# A helical minibinder against general odorant-binding protein 69a

The surface this binder covered on general odorant-binding protein 69a, from Entomobryomorpha, was mostly helical: a stretch of nonpolar side chains bordered by charged residues and loops. The binder, 84 residues long, laid two helices across it.

Target sequence: MDLDSILQFRQNLTMMKLDRISGYILLVLALYAMPGNNMQITSCRGVDLDITEDHIMHMNVCLKEAGAKEVKDVDPSKMPCFGKCVMARQGLIDDKGLPHKENLKKMIKDHLPKDVHDDLNKRIEFCLLPNNTEIIDPKDESCATYLPTLMCMHIAFLEECSQGED

Starting binder: NEELIEELKAELEEIKEEIKELIPLWEELLPEYAEAPNNTPPGDESGQKILAEMLDDLTEVGMEIIELFEEKQETRQMLKEAKQ

In silico complex, binder last:
């Protein structure tokens, strides 16, 4: 693959990132029905998710900190910090700045249907292996070092919750 | 319209197959990227550029997977409406 093809692919994904920023909302378990046709997750394995006023409040605080009215308005450069903010406000970041393993398990147990618990916890445990979280630098003000772990957990949630949707 | 339903079913299966191919790739890239800084000193400019490219590749694959889930949701909604 030559350099021009790689640059074209990266430019296309950059444009897609601007149009698809809502992916980080799903780290909060699709707690928010978003306008547009497409990024809301209102159910998991056929069970409706219970979106609470506290979840909406945490989202809105982090949107204000990112200078945005809606998730689609969040600048791509601020999206990692937005995702970190949403997790932190829900107690999903520990005192060392890493994802809080026990609280993530509790969130899964408390908010998702039993059918997904084992499968999703197994996927989250992979994302949180020490080798995979070693790159997280909580002192990096851009929050960019959180992005691989945030995406790993988000993809796990999307895949496991979509099982049996036929 | 039965033809539309069959087209949407075929599109849905294609999206599912693409997701199946990309997720294992993503899961291989993550530990490779996480390990790489341990072997790349801060003063190694060419090595640091390679690390940045690895992060970009990891991000690009992950965003494509997320977009495919968006397309899957849209296709499922259109299929649901076509069956009414």
């Amino acid at each position: 693959m030559d350099l021009d093809s790689i640059l074209q692919f990266r430019q296309n994904l950059t444009m897609m990132k601007l149009d698809r920023i809502s992916g980080y909302i799903l780290l909060v378990l699709a707690l928010y029905a978003m306008p547009g046709n497409n990024m809301q997750i209102t159910s998991c394995r056929g069970v409706d998710l219970d979106i609470t006023e506290d979840h909406i409040m945490h989202m809105n605080v982090c949107l204000k900190e990112a200078g945005a009215k809606e998730v689609k308005d969040v600048d791509p450069s601020k999206m990692p910090c937005f995702g970190k903010c949403v997790m932190a406000r829900q107690g999903l970041i520990d005192d060392k700045g890493l994802p809080h393993k026990e609280n993530l398990k509790k969130m899964i147990k408390d908010h998702l249907p039993k059918d997904v618990h084992d499968d999703l916890n197994k996927r989250i445990e992979f994302c949180l292996l020490p080798n995979n979280t070693e790159i997280i630098d909580p002192k990096d003000e851009s929050c960019a070092t959180y992005l691989p772990t945030l995406m790993c957990m988000h993809i796990a949630f999307l895949e496991e919750c979509s099982q049996g949707e036929d | 319209n039965e033809e539309l339903i069959e087209e949407l079913k075929a599109e849905l299966e294609e999206i599912k197959e693409e997701i199946k191919e990309l997720i294992p790739l993503w899961e291989e890239l993550l530990p490779e990227y996480a390990e790489a800084p341990n072997n790349t000193p801060p003063g190694d400019e060419s090595g640091q550029k390679i690390l940045a490219e690895m992060l970009d590749d990891l991000t690009e694959v992950g965003m494509e997977i997320i977009e495919l889930f968006e397309e899957k949701q849209e296709t499922r909604q259109m299929l649901k409406e076509a069956k009414q």

Every structure and outcome here came from computation, and none was measured in an assay. Each design was built on the running best and compared with it.

## Helix 1 and the nonpolar patch

We began with E11I+W26F: a better binder, by prediction. Both mutations lay in helix 1, where position 11 had no lasting target contact as either glutamate or isoleucine. The binder's Trp26 had rested against the target's Met151, Cys152 and Ile155, and Phe26 kept those partners, while Thr59 on helix 2 also reached Met151. The smaller ring may have let both helices settle around this patch, although the mutations were never separated. This design became the running best.

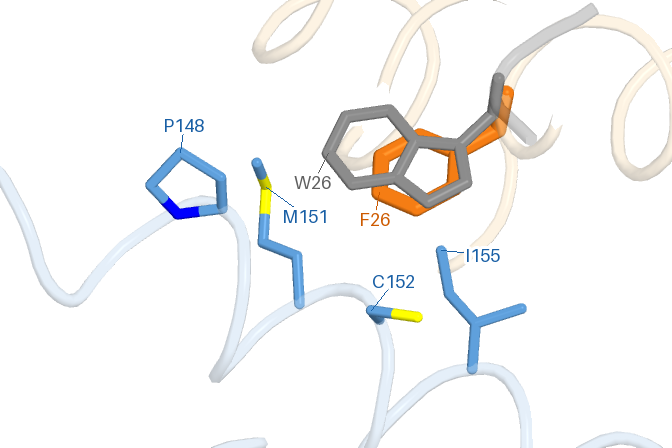
W26F beside the target's Pro148, Met151, Cys152 and Ile155, with the old side chain gray, the new one orange and target residues blue. These views use one predicted model apiece and draw its polar contacts as dashes; some don't hold up in repeat predictions, and the text doesn't count them.

Adding E6A+P31V, also in helix 1, brought a predicted improvement in binding. Position 6 stayed clear of the target. Pro31 had only grazed the target's Asn132, whereas Val31 lay against Phe126. Meanwhile, the binder's Leu30 lost the target's Pro148, and Ala34 lost Asn132 and Ile135. Valine suits an aromatic neighbor and restores the backbone hydrogen-bond donor that proline lacks, but alanine's liking for helices could also have contributed. Both mutations were carried forward.

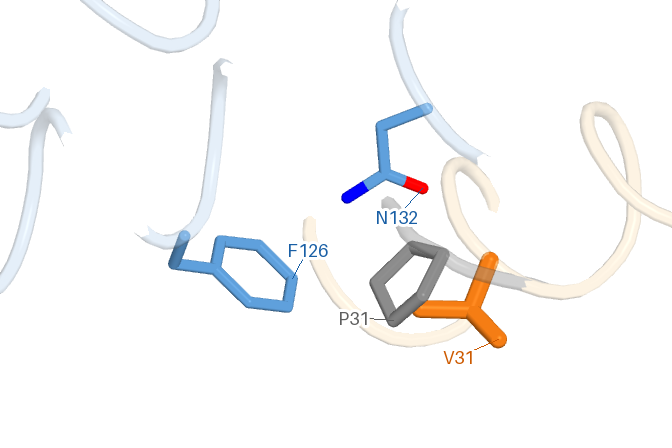
P31V with the target's Phe126 and Asn132.

For E35D+T59V, computed affinity stayed about level with the running best. Shortening Glu35 in helix 1 removed a faint contact with the target's Asn131. On helix 2, Val59 met the target's Met151 just as threonine had, and Leu55 picked up Pro148. The two side chains at position 59 are similar in shape, so the hydroxyl seemed dispensable. Neither mutation was kept.

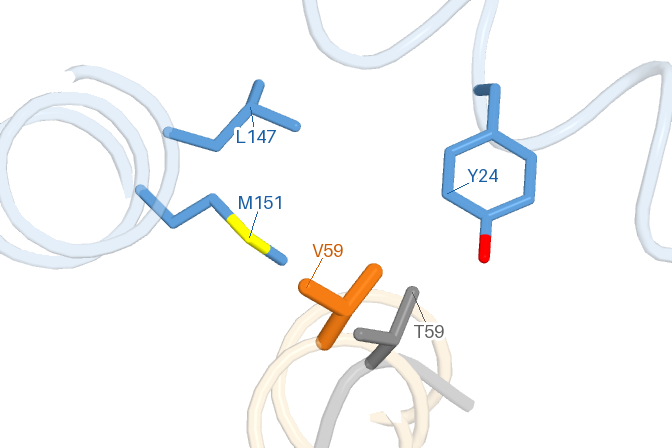
T59V near the target's Tyr24, Leu147 and Met151.

## The loop-facing edge and the central helix contacts

Our model estimated that E70D+Q73M, both in helix 2, did not appreciably change binding. Position 70 traded a glancing contact with the target's Ile25 for packing against Met39. Gln73 had skimmed the target's Gln40 and Thr42, while Met73 settled against Ile41. Methionine is a reasonable partner for isoleucine, but these contacts at the edge earned no advantage, and the running best stood.

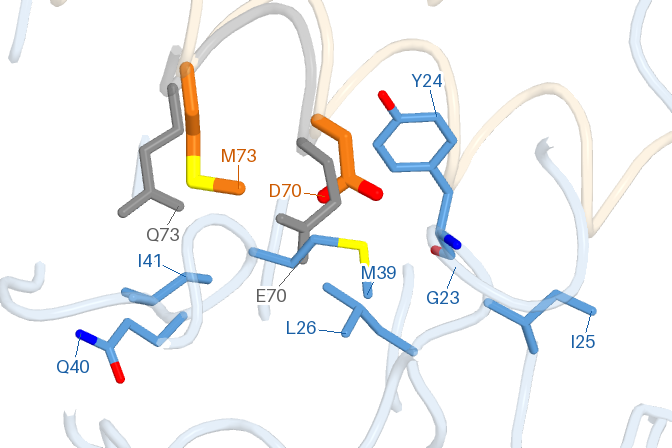
E70D+Q73M with target residues including Ile25, Met39, Gln40 and Ile41.

Our calculations indicated that I23F+E74L strongly disfavored complex formation. Ile23, in helix 1, had fitted against the target's Ile155 and Glu159. Phe23 retained Ile155 but met Arg123 in place of Glu159. Position 74, in helix 2, had no persistent contact before or after. The likeliest reading was that a rigid ring fitted poorly where a compact, branched side chain had sat, though a cost from losing Glu74 could not be excluded. The design was dropped.

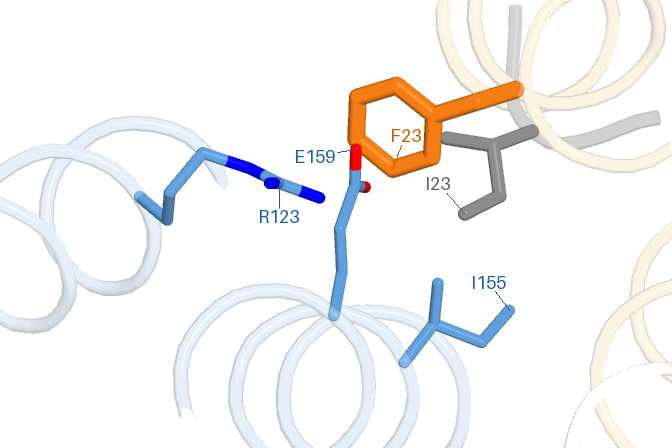
I23F among the target's Arg123, Ile155 and Glu159.

After E7M+E67G, predicted binding remained comparable. Position 7, in helix 1, did not engage the target in either form. Glu67, in helix 2, had been only loosely near the target's Lys17 and Arg20, and Gly67 just brushed Tyr24. The opposite charges had apparently contributed little. We stayed with the running best.

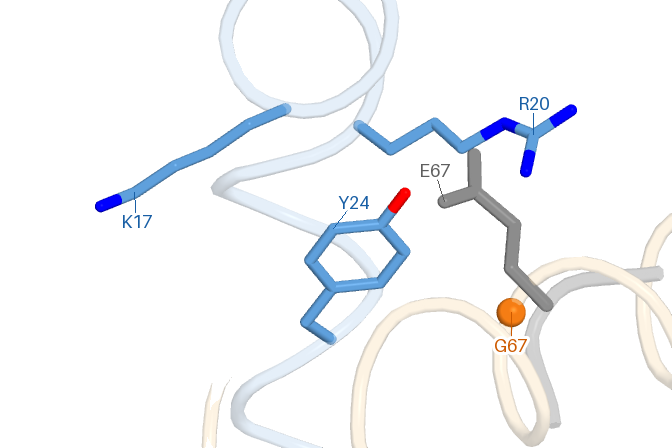
E67G near the target's Lys17, Arg20 and Tyr24.

Next came E67G+Q73M: essentially no change in predicted binding. This time Gly67 had no steady partner, while Met73 replaced glutamine's light contacts with packing along the target's Met39, Gln40 and Ile41. Since each mutation had also appeared in another neutral pair, indifference at both positions was a simpler explanation than a gain canceling a loss. Neither was retained.

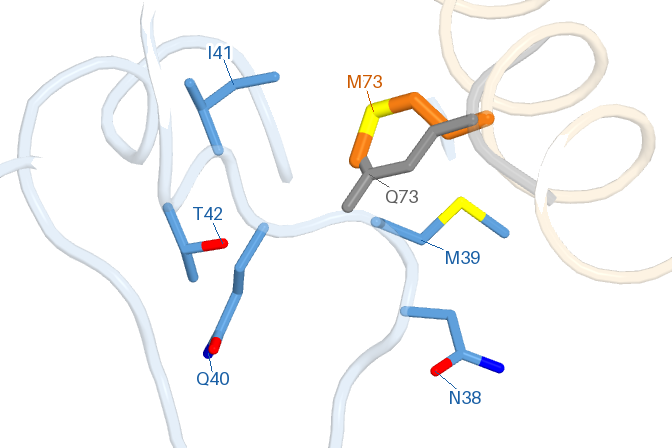
Q73M beside the target's loop from Asn38 to Thr42.

Introducing L58R+E74D into helix 2 gave a decline in computed binding. Arg58 still lay against the target's Pro148, as leucine had, and position 74 remained out of contact. Elsewhere, the binder's Tyr33 lost the target's Ile135, although Ala34 gained Asn131 and Glu71 formed a salt bridge with Arg20. Placing a charge against a nonpolar proline ring may have been costly, but aspartate is also a poorer helix former than glutamate. The pair was discarded.

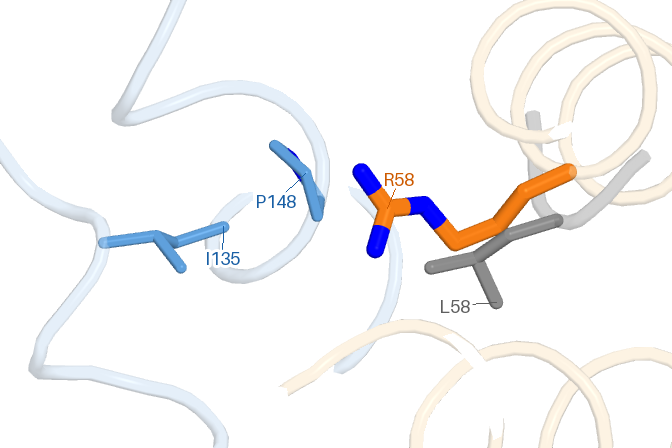
L58R with the target's Ile135 and Pro148.

## The polar margins

For D56N+E67R, both in helix 2, modelled affinity held roughly steady, although the binder shifted on the target. Position 56 made no regular contact either way. Arg67 left the target's Lys17 and Arg20 and lightly met Tyr24. Tolerance of a charge reversal strengthened the inference that Glu67 was no anchor. The running best was unchanged.

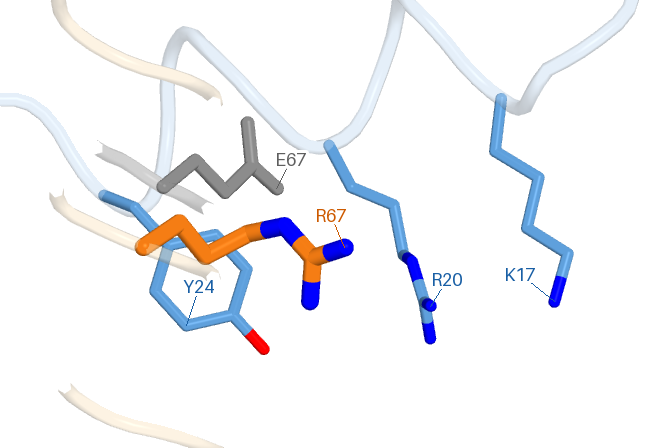
E67R near the target's Lys17, Arg20 and Tyr24.

The model estimated that D57E+Q73A left binding much as it was. In helix 2, neither acid at position 57 held on to the target, and Ala73 gave up glutamine's slight contacts with the target's Gln40 and Thr42. Position 73 had thus accepted both a long nonpolar side chain and a very short one, suggesting that it bore little load. This pair was set aside.

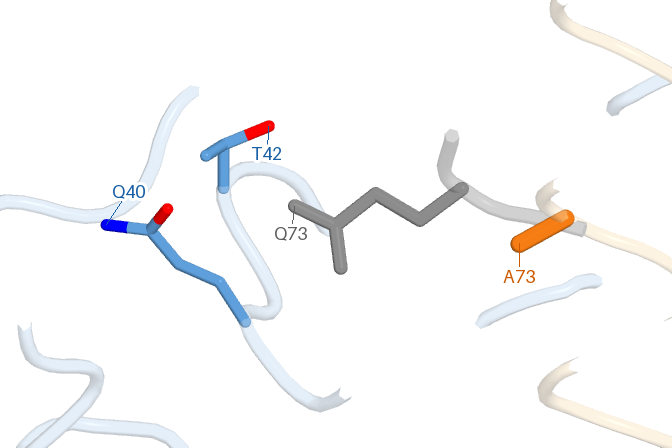
Q73A opposite the target's Gln40 and Thr42.

Calculations indicated that E35D+E70D was about neutral toward complex formation. Asp35 again lost the weak contact with the target's Asn131. Asp70 grazed the target's Leu27 instead of Ile25, and the binder's Glu67 gained a hydrogen bond to Tyr24. Exposed hydrogen bonds compete with water, which may explain why this one brought no benefit. Nothing was carried forward.

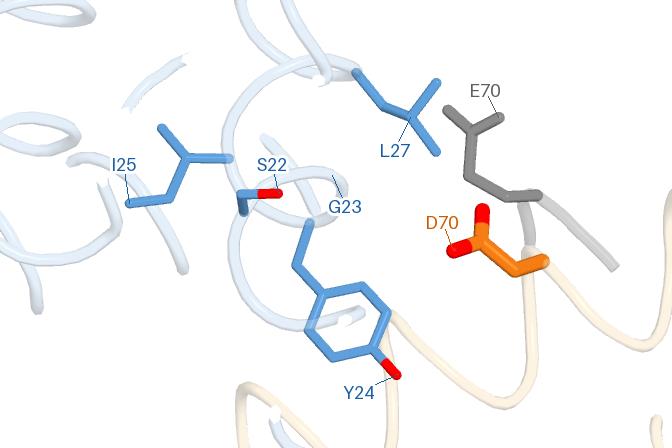
E70D near the target's Ser22, Gly23, Tyr24, Ile25 and Leu27.

Following E7M+Q73M, expected binding remained similar. Met7 reached the target's Met1, where glutamate had made no contact, but Met73 found no stable partner. Both methionines had behaved differently in earlier designs, so their contacts looked too changeable to rely on. The running best stayed in place.

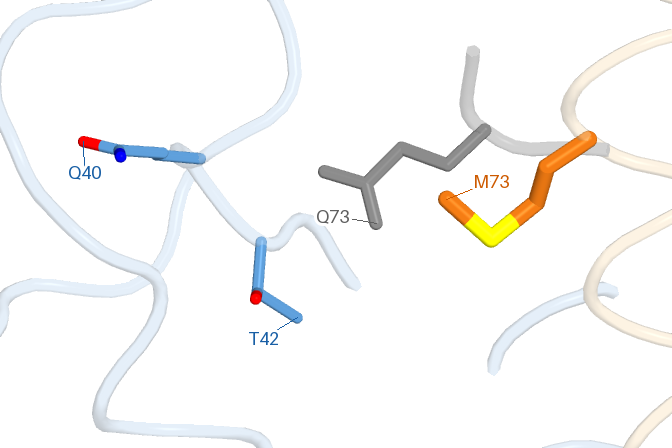
Q73M with the target's Gln40 and Thr42.

## Salt bridges around the patch

We then had E27K+E67G: no real change in computed binding. Glu27, in helix 1, had formed a salt bridge with the target's Arg123 and leaned on Phe126. Lys27 kept Phe126 but put a positive charge beside the arginine, while Gly67 was again out of contact. The binder shifted, bringing its Leu22, Leu29 and Glu53 against the target's Met16, Phe9 and Arg10, respectively. Those contacts may have offset the repulsion. The design was not adopted.

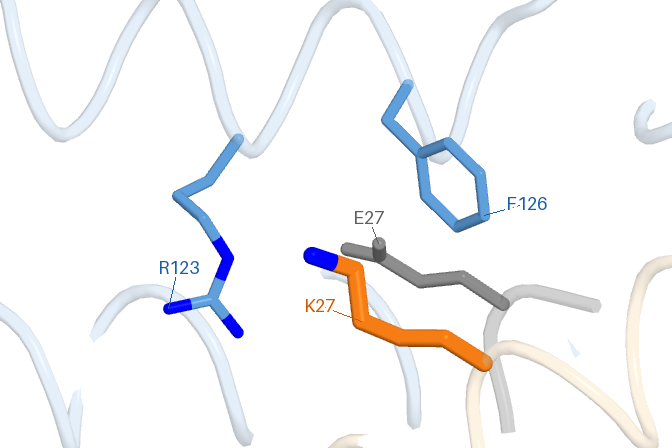
E27K beside the target's Arg123 and Phe126.

With E53F+E60S in helix 2, there was no notable shift in predicted binding. Neither glutamate nor phenylalanine at position 53 engaged the target steadily. Glu60 had packed and paired its charge with the target's Arg10, whereas Ser60 merely skimmed Leu13. The binder's Thr59 gained Leu147. The salt bridge appeared expendable or easily compensated, and the running best was retained.

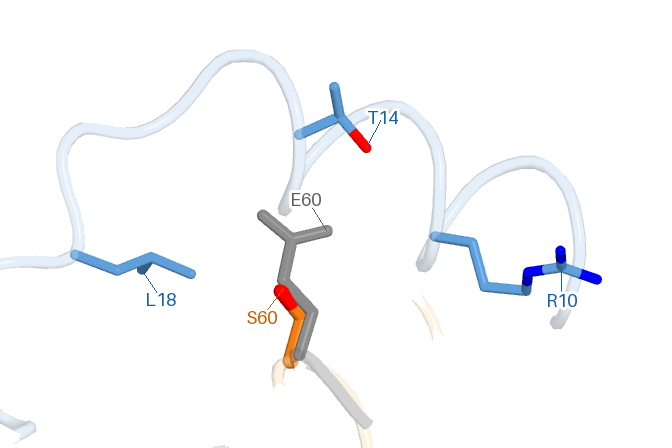
E60S near the target's Arg10, Thr14 and Leu18.

For L22F+R76Q, calculated affinity stayed about the same. In helix 1, Phe22 reached the target's Phe9, where leucine had no steady contact. In helix 2, Gln76 kept only a trace of arginine's packing with the target's Glu165 and lost the salt bridge. The binder's Ile66 also lost Ile155. The new aromatic contact might have balanced these losses, or each might have mattered little. Neither mutation went forward.

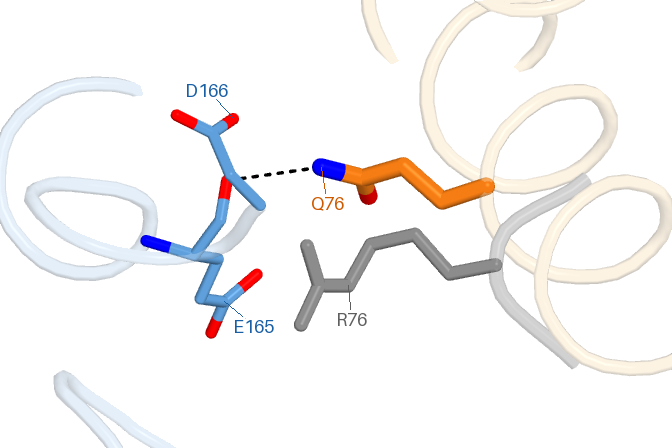
R76Q with the target's Glu165 and Asp166.

## The contact with Pro148

Our model estimated that L22M+L58Y made little difference to binding. Met22 stayed off the target, as leucine had. Tyr58 preserved the packing against the target's Pro148 and added a hydrogen bond to its backbone, but the binder shifted and its Ile23 lost Ile155. Aromatic rings sit well against proline, so this position may have tolerated bulk more readily than charge. The running best remained.

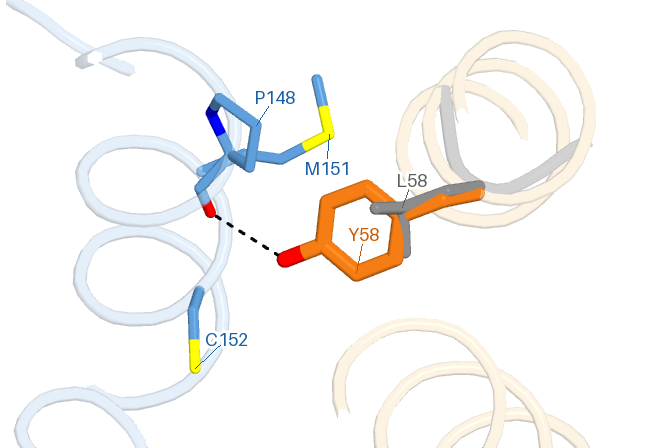
L58Y near the target's Pro148, Met151 and Cys152, with the old binder laid onto the new pose.

## What this surface wants

The best design overall carried E6A+E11I+W26F+P31V. It was predicted to bind better than the starting binder, with a confidently modelled interface.

Final binder: NEELIAELKAILEEIKEEIKELIPLFEELLVEYAEAPNNTPPGDESGQKILAEMLDDLTEVGMEIIELFEEKQETRQMLKEAKQ

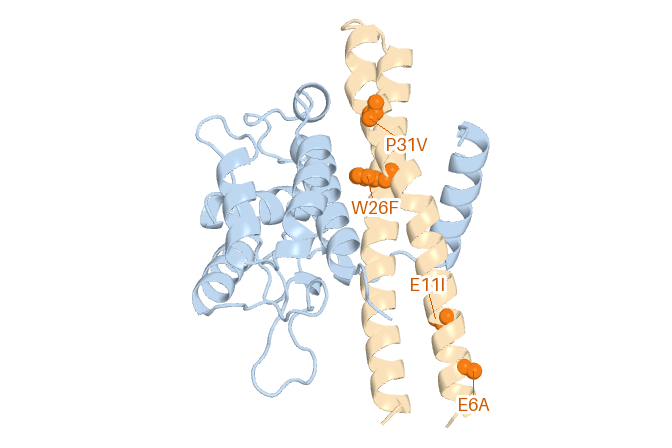
The whole final complex, with the target pale blue, the binder pale orange and side chains that differ from the start as orange spheres.

The predictions favored a closely fitted nonpolar center. From helix 1, the binder's Ile23, Phe26 and Leu30 together covered the target's Met151, Cys152 and Ile155, with Val31 against Phe126 and Tyr33 against Ile135. From helix 2, Leu58 met the target's Pro148, Thr59 and Met63 met Met151, Ile65 and Ile66 met Ile155, and Phe69 met Leu158. The preferred choices were a compact aliphatic side chain at binder position 23, phenylalanine at 26, valine at 31, an uncharged hydrophobic residue at 58 and a small branched one at 59. Because mutations came in pairs, these preferences remained inferences.

Around that center, the binder's Glu27, Glu60 and Arg76 paired with the target's Arg123, Arg10 and Glu165, and Lys72 hydrogen-bonded to Ser162. No single salt bridge appeared essential, and substitutions at binder positions 67, 70 and 73 offered no computed gain. The predictions argued against an aromatic ring at 23 and a positive charge at 58, with the caution that both of those designs also replaced Glu74, so keeping that glutamate was the safer choice.